How does an antibody grip a surface where greasy side chains lie beside exposed backbone and positive charge? That is the problem posed by our target, a Gp84-like domain-containing protein from Caudoviricetes. All structures and outcomes here are computed rather than measured, so the effects on binding are predictions that no experiment has checked.

The target sequence: MFTMTVTQIGTGKTGVVSASARQVVLDHLEASTKRNGFEVTWREPGVEGDVLRDGQIVATWEVTLS

The starting antibody Fv: VH: QVQLQESGPGLVKPSETLSLTCTVSGGSVSSSDYAWGWIRQPPGKGLEWIGSIIDNEIIDYNPSLKSRVTISVDTSKNQFSLKMNSMTAADTAVYYCARGAYLEEDSWLPSNNDYFDYWGQGTLVTVSS VL: QSALTQPPSVSGAPGQRVAISCTGSSANGGGINDVHWYQQLPRTAPKLLIYGNDKRPSGVPDRFSGSQSGTSASLVITGLQPEDEADYFCQSSFVGSPLRVFGTGTKVTVL

The predicted pose of the binder on its target:
Amino acid sequence: MFTMTVTQIGTGKTGVVSASARQVVLDHLEASTKRNGFEVTWREPGVEGDVLRDGQIVATWEVTLS
Amino acid sequence: QVQLQESGPGLVKPSETLSLTCTVSGGSVSSSDYAWGWIRQPPGKGLEWIGSIIDNEIIDYNPSLKSRVTISVDTSKNQFSLKMNSMTAADTAVYYCARGAYLEEDSWLPSNNDYFDYWGQGTLVTVSS
Amino acid sequence: QSALTQPPSVSGAPGQRVAISCTGSSANGGGINDVHWYQQLPRTAPKLLIYGNDKRPSGVPDRFSGSQSGTSASLVITGLQPEDEADYFCQSSFVGSPLRVFGTGTKVTVL
């Protein structure tokens, strides 16, 4: 099980979802952020990175294996 | 108006598998905007989330149940289903299906903090010893 | 073990104000996400009452209100009515967990 955790900057609130494949959770993040005008960047491909709005980091994301 | 209706057997023998189906009308189970969940309530007790599915592929289970639970979608019938193996008397409960929605300001999050805005009427499942 | 704890019961006379607490506890001391509330009349399905801490769906009277601070949330009923006699459940998730957690439930009795 691959688990995506998205943590909002400032509030510390999270969104957490799981799937049987890494690409499924990555695609889900990209679809939801793109639909709402956010940009996804990575510090390590497929593993962790940031979510941006108007050039400002608003959340971090991470994929873990459980 | 979205409506959900549970269907399945009301009586299950110990050690056998429960199979329930939720039929959705007025909306699509394949929408990525909503989560489709199963929740149960033992008689006279509180609510327990079993699991949820988004878009046929994002599936989250209650960790205490995940070893014996499977949730699936049949898009051609606009239904989602619950299978729970190895039923015991402790699994006797009213089983609800429900739609999970997200806050507008959080719709960009792949979120597990959805609120359940539409519920089925519930179906009592009794596990006879 | 992560739990949302509510008082088992609260009561009030018609017209009075009652408050129901929902307090999260986690082994790691982590926070909770936004809190939702449900009303359950006897032998019926739960009905959404408050979502996102303080938002009311269409059809819910403004005498129902909610708030959250830290790991605690509160549902307040002002102008208590006989039809408000029901069970009330909070619901949230803990930071970093996929688990949707329902509160232990509170029975509201109208005296």
């Amino acid at each position: 099980m691959f688990t995506m955790t998205v943590t909002q900057i400032g509030t510390g609130k999270t969104g957490v979802v799981s799937a049987s494949a890494r690409q499924v959770v990555l695609d889900h993040l990209e679809a939801s952020t793109k639909r709402n005008g956010f940009e996804v960047t990575w510090r390590e491909p497929g593993v962790e990175g940031d979510v941006l709005r108007d050039g400002q980091i608003v959340a971090t994301w991470e994929v873990t294996l459980s | 108006q979205v409506q959900l209706q549970e269907s399945g057997p009301g009586l299950v023998k110990p050690s056998e598998t429960l199979s329930l189906t939720c039929t959705v009308s007025g909306g699509s189970v394949s929408s990525s905007d909503y989560a489709w969940g199963w929740i149960r309530q033992p008689p006279g007790k509180g609510l327990e989330w079993i699991g949820s599915i988004i878009d046929n592929e994002i599936i989250d289970y209650n960790p205490s149940l995940k070893s014996r639970v499977t949730i699936s979608v049949d898009t051609s019938k606009n239904q989602f289903s619950l299978k729970m193996n190895s039923m015991t008397a402790a699994d006797t409960a009213v089983y609800y299906c429900a739609r999970g929605a997200y806050l507008e300001e959080d719709s960009w999050l792949p979120s597990n903090n959805d609120y359940f805005d539409y519920w089925g009427q519930g179906t009592l499942v009794t596990v006879s010893s | 073990q992560s739990a949302l704890t509510q008082p088992p019961s609260v009561s009030g006379a018609p017209g009075q104000r009652v408050a129901i607490s929902c307090t999260g506890s986690s082994a790691n001391g982590g926070g909770i996400n936004d809190v939702h509330w449900y009303q359950q009349l006897p032998r019926t399905a739960p009905k959404l009452l408050i979502y996102g801490n303080d938002k009311r769906p269409s059809g819910v009277p403004d005498r129902f209100s909610g708030s959250q601070s830290g790991t605690s949330a509160s549902l307040v009923i002002t102008g208590l009515q006989p039809e408000d006699e029901a069970d009330y459940f909070c619901q949230s998730s803990f930071v970093g967990s996929p688990l949707r957690v329902f509160g232990t439930g509170t029975k509201v009795t109208v005296l």

Numbering runs sequentially along each chain. We compare each variant with the running best, initially the starting design.

## Variant 1

We begin with heavy-chain I to V at position 58 and light-chain P to E at position 98. The isoleucine, in CDR-H2, rests against target V17, V24, V25 and H28; the proline, in CDR-L3, against target V16.

This variant ranks lower, and the model cannot place it reliably. Trimming a hydrophobic contact or putting charge beside a valine could each be responsible.

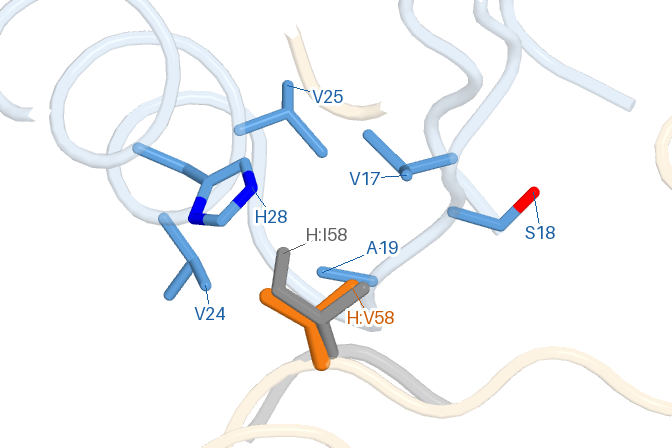
Heavy-chain I58V overlaid on the earlier pose near target V17, V24, V25 and H28, with the old side chain gray, the new one orange and the target blue. Dashes in these pictures mark polar contacts in a single prediction; only those that persist from model to model count as bonds in the text.

## Variant 2

Now three heavy-chain substitutions: I to V at positions 58 and 59, and P to A at position 110. I59 makes a backbone hydrogen bond with target S18. P110, in CDR-H3, makes one with target V16 and packs against V6, V17 and L29.

The ranking is essentially unchanged, so we keep the starting design. Heavy-chain V58 and A110 both touch target V17 and H28, while those backbone bonds disappear. Valine at 58 thus seems tolerable, at least in this company.

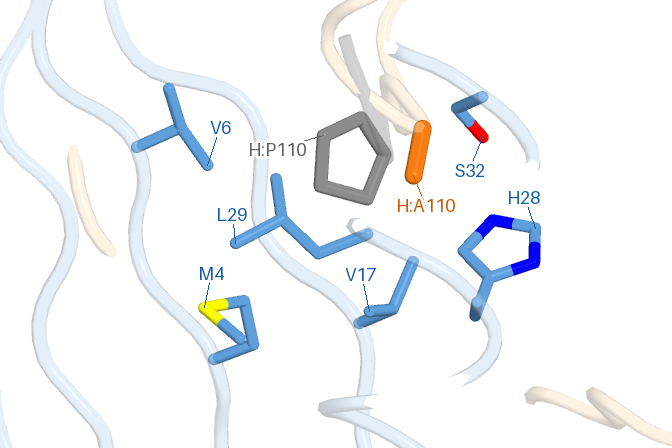
Heavy-chain P110A with target V6, V17, H28 and L29.

## Variant 3

In the light chain, we try N to Y at position 53 and G to E at position 96. N53 has no stable partner; the G96 backbone hydrogen-bonds to target T14.

The result is a poorer predicted binder with an uncertain pose, leaving no contacts to explain the drop.

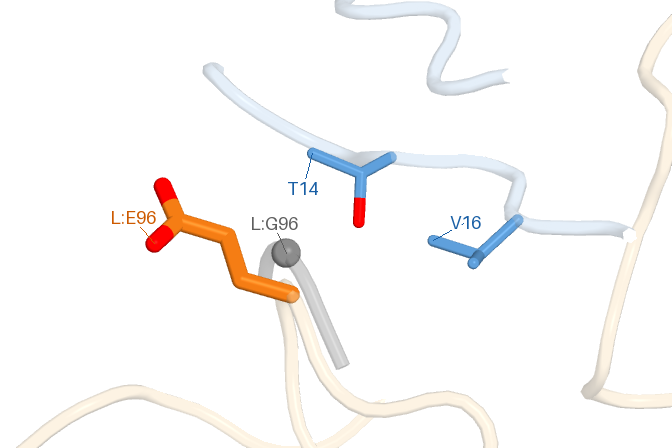
Light-chain G96E beside target T14 and V16.

## Variant 4

Moving to CDR-L1, we make light-chain N to H at position 33 and D to E at position 34. N33 hydrogen-bonds to the target T14 backbone, and D34 forms a salt bridge with target K13.

The pair is predicted to weaken binding, and no dependable pose emerges. Glutamate preserves the charge, so side-chain reach may matter, though the histidine could equally be the cause.

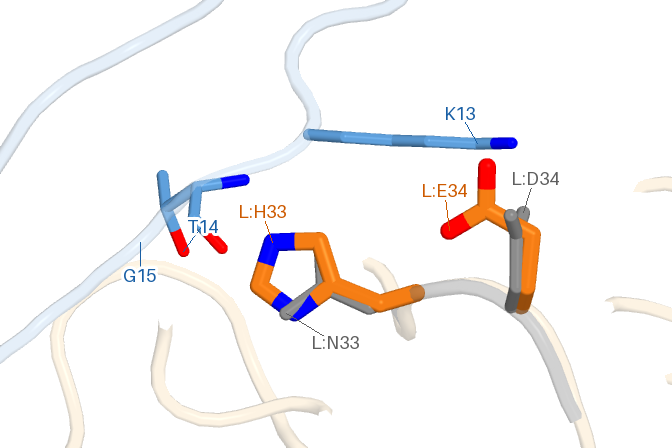
Light-chain N33H and D34E overlaid on the earlier pose near target K13, T14 and G15.

## Variant 5

Here is a single substitution, heavy-chain I to T at position 58, where isoleucine covers the target's valine patch and H28.

It is inferior by the score, with no convincing placement. Threonine resembles valine in shape but carries a hydroxyl, which probably suits this greasy patch badly.

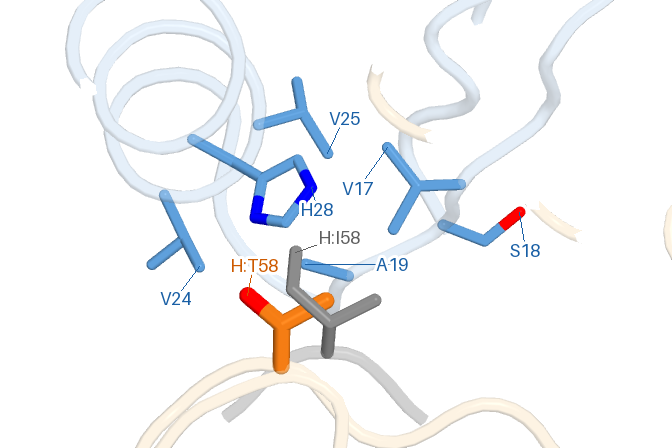
Heavy-chain I58T among target V17, V24, V25 and H28.

## Variant 6

In CDR-H3, we make heavy-chain S to Q at position 107 and N to H at position 112. S107 hydrogen-bonds to target N36. N112 lies against target V16 and bonds to its backbone.

This variant ranks higher and becomes the running best. Q107 bonds to N36 through its own backbone, while H112 keeps the V16 interactions and also covers target G15. Light-chain N33 and Q68 gain hydrogen bonds to target T14 and K13, although heavy-chain W108 and P110 lose some packing. A flat ring that can hydrogen-bond plausibly suits this exposed strand, but we cannot separate the two substitutions.

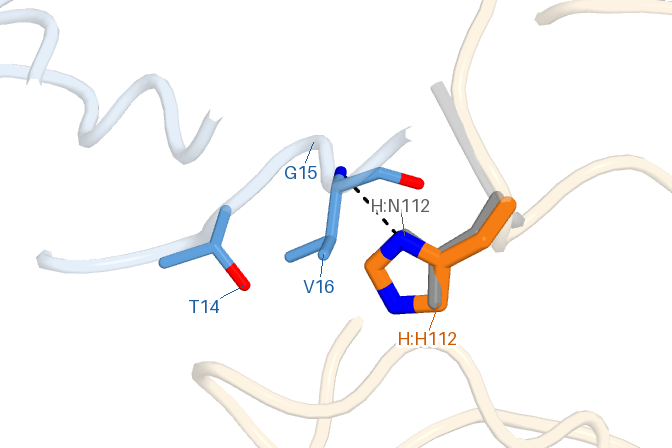
Heavy-chain N112H alongside target T14, G15 and V16.

## Variant 7

Next comes heavy-chain D to H at position 60. This CDR-H2 aspartate hydrogen-bonds to both the side chain and backbone of target S18.

The substitution is predicted to strengthen binding, and we carry it forward. Histidine retains the bond to the S18 backbone and packs against target V17. A few contacts fade elsewhere, including the heavy-chain I59 backbone bond. The likely advantage is a ring that covers valine and satisfies backbone without bringing a negative charge.

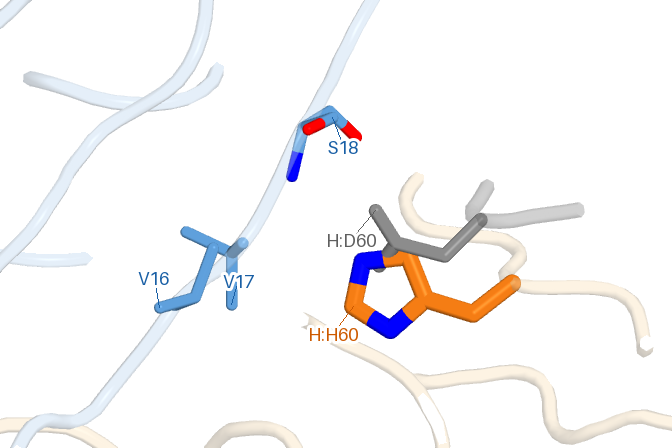
Heavy-chain D60H beside target V16, V17 and S18.

## Variant 8

We pair heavy-chain H to L at position 60 with light-chain I to Q at position 32. H60 engages target V17 and S18, whereas I32 only grazes target K13.

By the model, this variant is much less likely to bind, and its pose is unresolved. Leucine's side chain cannot hydrogen-bond to S18, which may contribute.

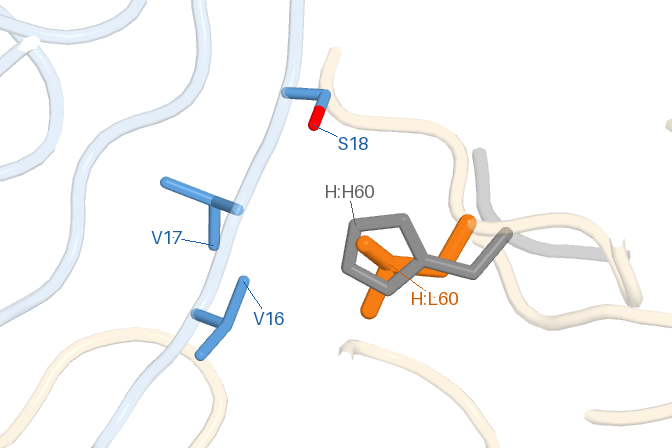
Heavy-chain H60L near target V16, V17 and S18.

## Variant 9

Consider heavy-chain W to V at position 108 with light-chain G to L at position 96. The tryptophan spans target V6, F38, V51 and A59; the glycine backbone bonds to target T14.

The variant ranks far lower and has no reliable pose. Valine probably leaves much of that hydrophobic surface uncovered, although the leucine may share responsibility.

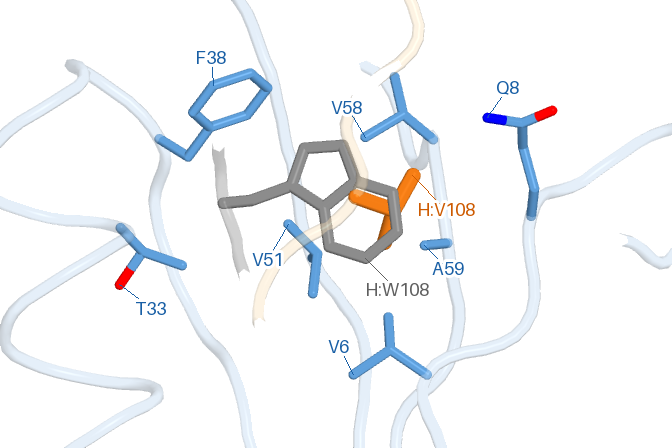
Heavy-chain W108V overlaid on the earlier pose near target V6, F38, V51 and A59.

## Variant 10

This time we change only light-chain S to W at position 97, a CDR-L3 residue that just brushes target V16.

It is a much poorer predicted binder. Tryptophan makes hardly more contact than serine, and light-chain Q68 loses its bond to target K13. These small differences do not explain so large a drop.

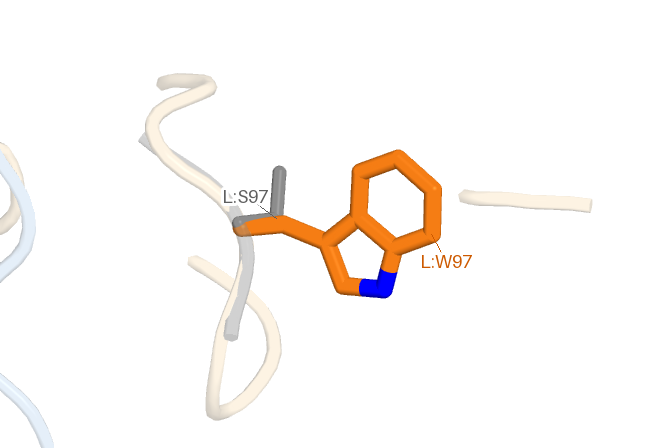
Light-chain S97W, with no target residue close enough to be drawn.

## Variant 11

We combine heavy-chain I to Y at position 54, H to D at position 60, and Q to S at position 107. I54 skims target H28, H60 meets V17 and S18, and Q107 bonds to N36.

The combination is far inferior by the score. The pose shifts, none of the new residues holds a steady contact, and heavy-chain L109 and P110 lose interactions too. Restoring aspartate undoes an earlier gain, but the tyrosine and serine may also contribute.

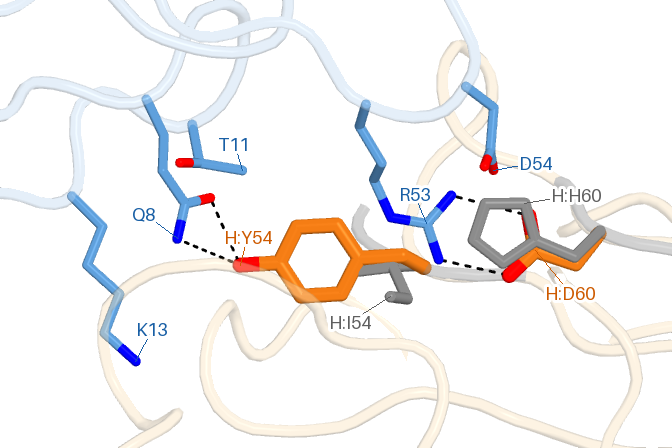
Heavy-chain H60D and I54Y, with the earlier binder overlaid on the new pose near target Q8, T11, K13, R53 and D54.

## Variant 12

Three aromatics enter: heavy-chain S to W at position 32 and I to F at position 58, plus light-chain D to F at position 34. Beforehand, S32 in CDR-H1 hydrogen-bonds to target R35, I58 covers V17, V24 and H28, and D34 pairs with K13.

Predicted binding weakens sharply. F58 keeps the same neighbors, W32 lies against target H28, and F34 against K13. The salt bridge and the R35 bond are gone, as is heavy-chain H60's bond to target S18. Aromatic packing apparently fails to repay those polar losses.

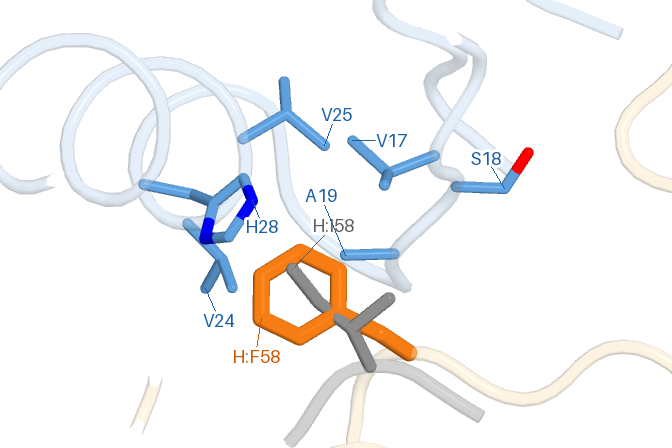
Heavy-chain I58F among target V17, V24, V25 and H28.

## Variant 13

Now we try heavy-chain I to D at position 58 and D to I at position 106. I58 occupies the valine patch, while D106 has only glancing contact with target Q8.

This ranks much lower, without a trustworthy pose. Burying a carboxylate against valines is a plausible cost, though position 106 changes too.

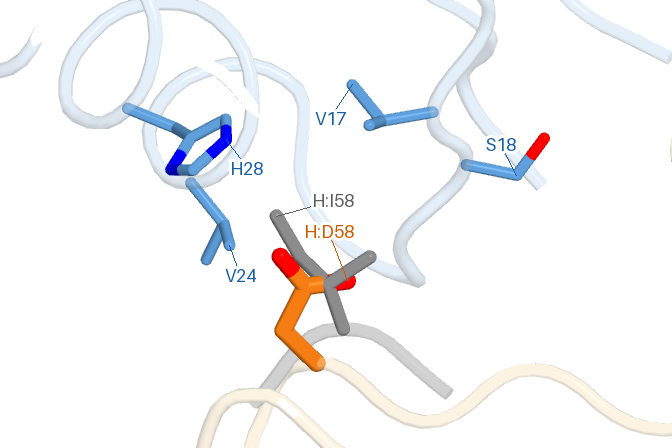
Heavy-chain I58D overlaid on the earlier pose near target V17, V24 and H28.

## Variant 14

The substitutions are heavy-chain S to N at position 32, which bonds to target R35, and I to N at position 58, on the valine patch.

The model finds this variant far less likely to bind and settles on no clear pose. Together with threonine and aspartate, asparagine suggests that polarity at 58 is costly even without charge, though it is not tested alone.

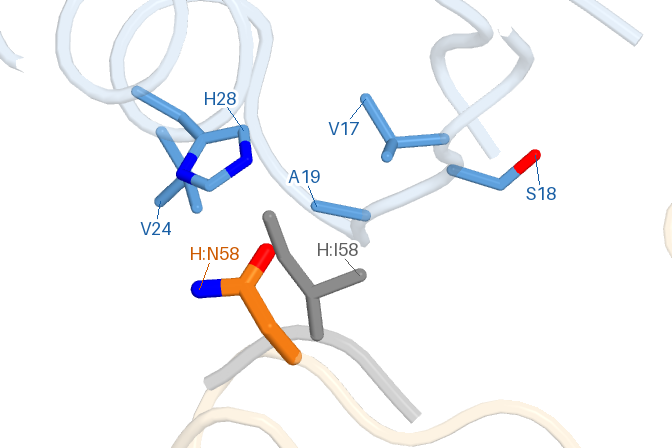
Heavy-chain I58N overlaid on the earlier pose near target V17, V24 and H28.

## Variant 15

We make heavy-chain H to I at position 60 and P to M at position 110, with light-chain P to V at position 98. H60 engages target V17 and S18. P110 now packs against target H28 and S32, its backbone bonding to H28, and P98 touches V16.

The variant is a poorer predicted binder. M110 adds packing on target L29 and V98 retains V16, but I60 scarcely reaches S18. Positions 60 and 110 lose their hydrogen bonds, and heavy-chain S111 replaces H112 in bonding to the V16 backbone. The lost bonds may outweigh the added packing.

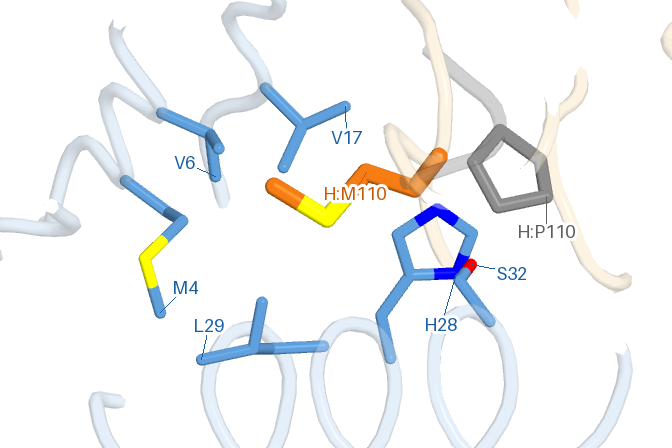
Heavy-chain P110M with target H28, L29 and S32.

## Variant 16

Take heavy-chain S to G at position 32, with light-chain V to K at position 95 and G to K at position 96. S32 bonds to target R35, V95 lightly touches target G12 through T14, and the G96 backbone bonds to T14.

This variant is superior by the score and becomes the running best. K95 packs against target G12 and T14 and hydrogen-bonds to the G12 backbone, while G32 and K96 make little contact. Heavy-chain D106 gains a salt bridge to target K13, which loses its bond to light-chain Q68. Lysine's long, polar-tipped side chain plausibly suits position 95, but the credit belongs to the combination.

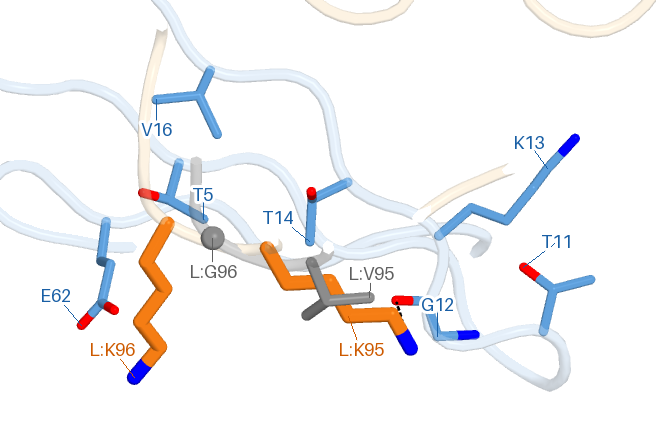
Light-chain V95K and G96K near target G12, K13, T14 and V16.

## Variant 17

We try heavy-chain H to Q at position 60 and L to V at position 109. H60 covers target V17 and bonds to the S18 backbone; L109 contacts target V6 and L29.

The pair ranks lower. Q60 still touches V17 but bonds to the V16 backbone instead, and V109 keeps only V6. Either the displaced bond or the shorter hydrophobic reach could account for this.

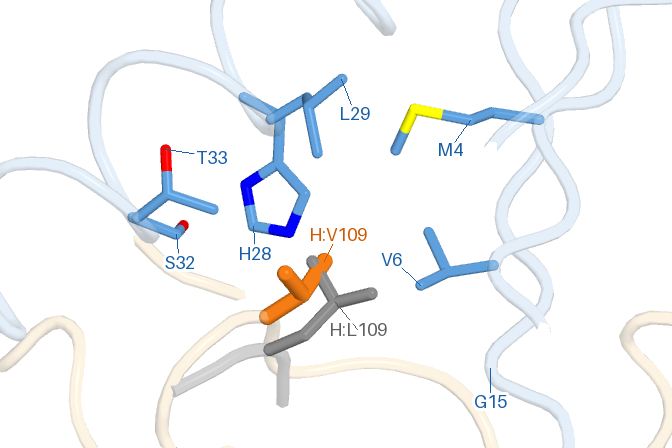
Heavy-chain L109V with target V6 and L29.

## What the predictions favor

The overall best is variant 16, carrying heavy-chain S32G, D60H, S107Q and N112H with light-chain V95K and G96K. It ranks far above the start, and its predicted interface is moderately confident.

Its sequence: VH: QVQLQESGPGLVKPSETLSLTCTVSGGSVSSGDYAWGWIRQPPGKGLEWIGSIIDNEIIHYNPSLKSRVTISVDTSKNQFSLKMNSMTAADTAVYYCARGAYLEEDQWLPSHNDYFDYWGQGTLVTVSS VL: QSALTQPPSVSGAPGQRVAISCTGSSANGGGINDVHWYQQLPRTAPKLLIYGNDKRPSGVPDRFSGSQSGTSASLVITGLQPEDEADYFCQSSFKKSPLRVFGTGTKVTVL

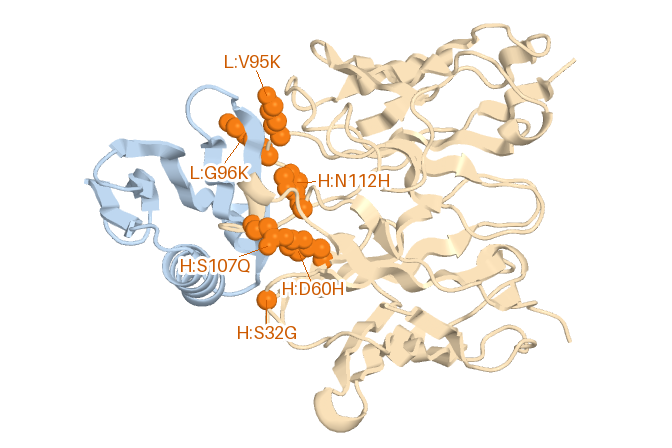
The final complex, with the target pale blue, the binder pale orange and side chains that differ from the start as orange spheres.

The predictions favor hydrophobic cover in two places: heavy-chain I58 over target V17, V24 and H28, and heavy-chain W108 and L109 over target V6, L29, F38 and V51. Along the exposed strand, they favor side chains that both pack and hydrogen-bond to backbone: heavy-chain H60 at target S18, heavy-chain H112 at V16, and light-chain K95 at G12. Aspartates answer the positive charges, with heavy-chain D33 meeting target R35, and heavy-chain D106 and light-chain D34 meeting K13.

The predictions disfavor polar residues at heavy-chain 58 and tryptophan at light-chain 97. More tentatively, since these substitutions come in groups, they argue against shrinking heavy-chain 108 or 109, or trading hydrogen bonds and salt bridges for hydrophobic bulk.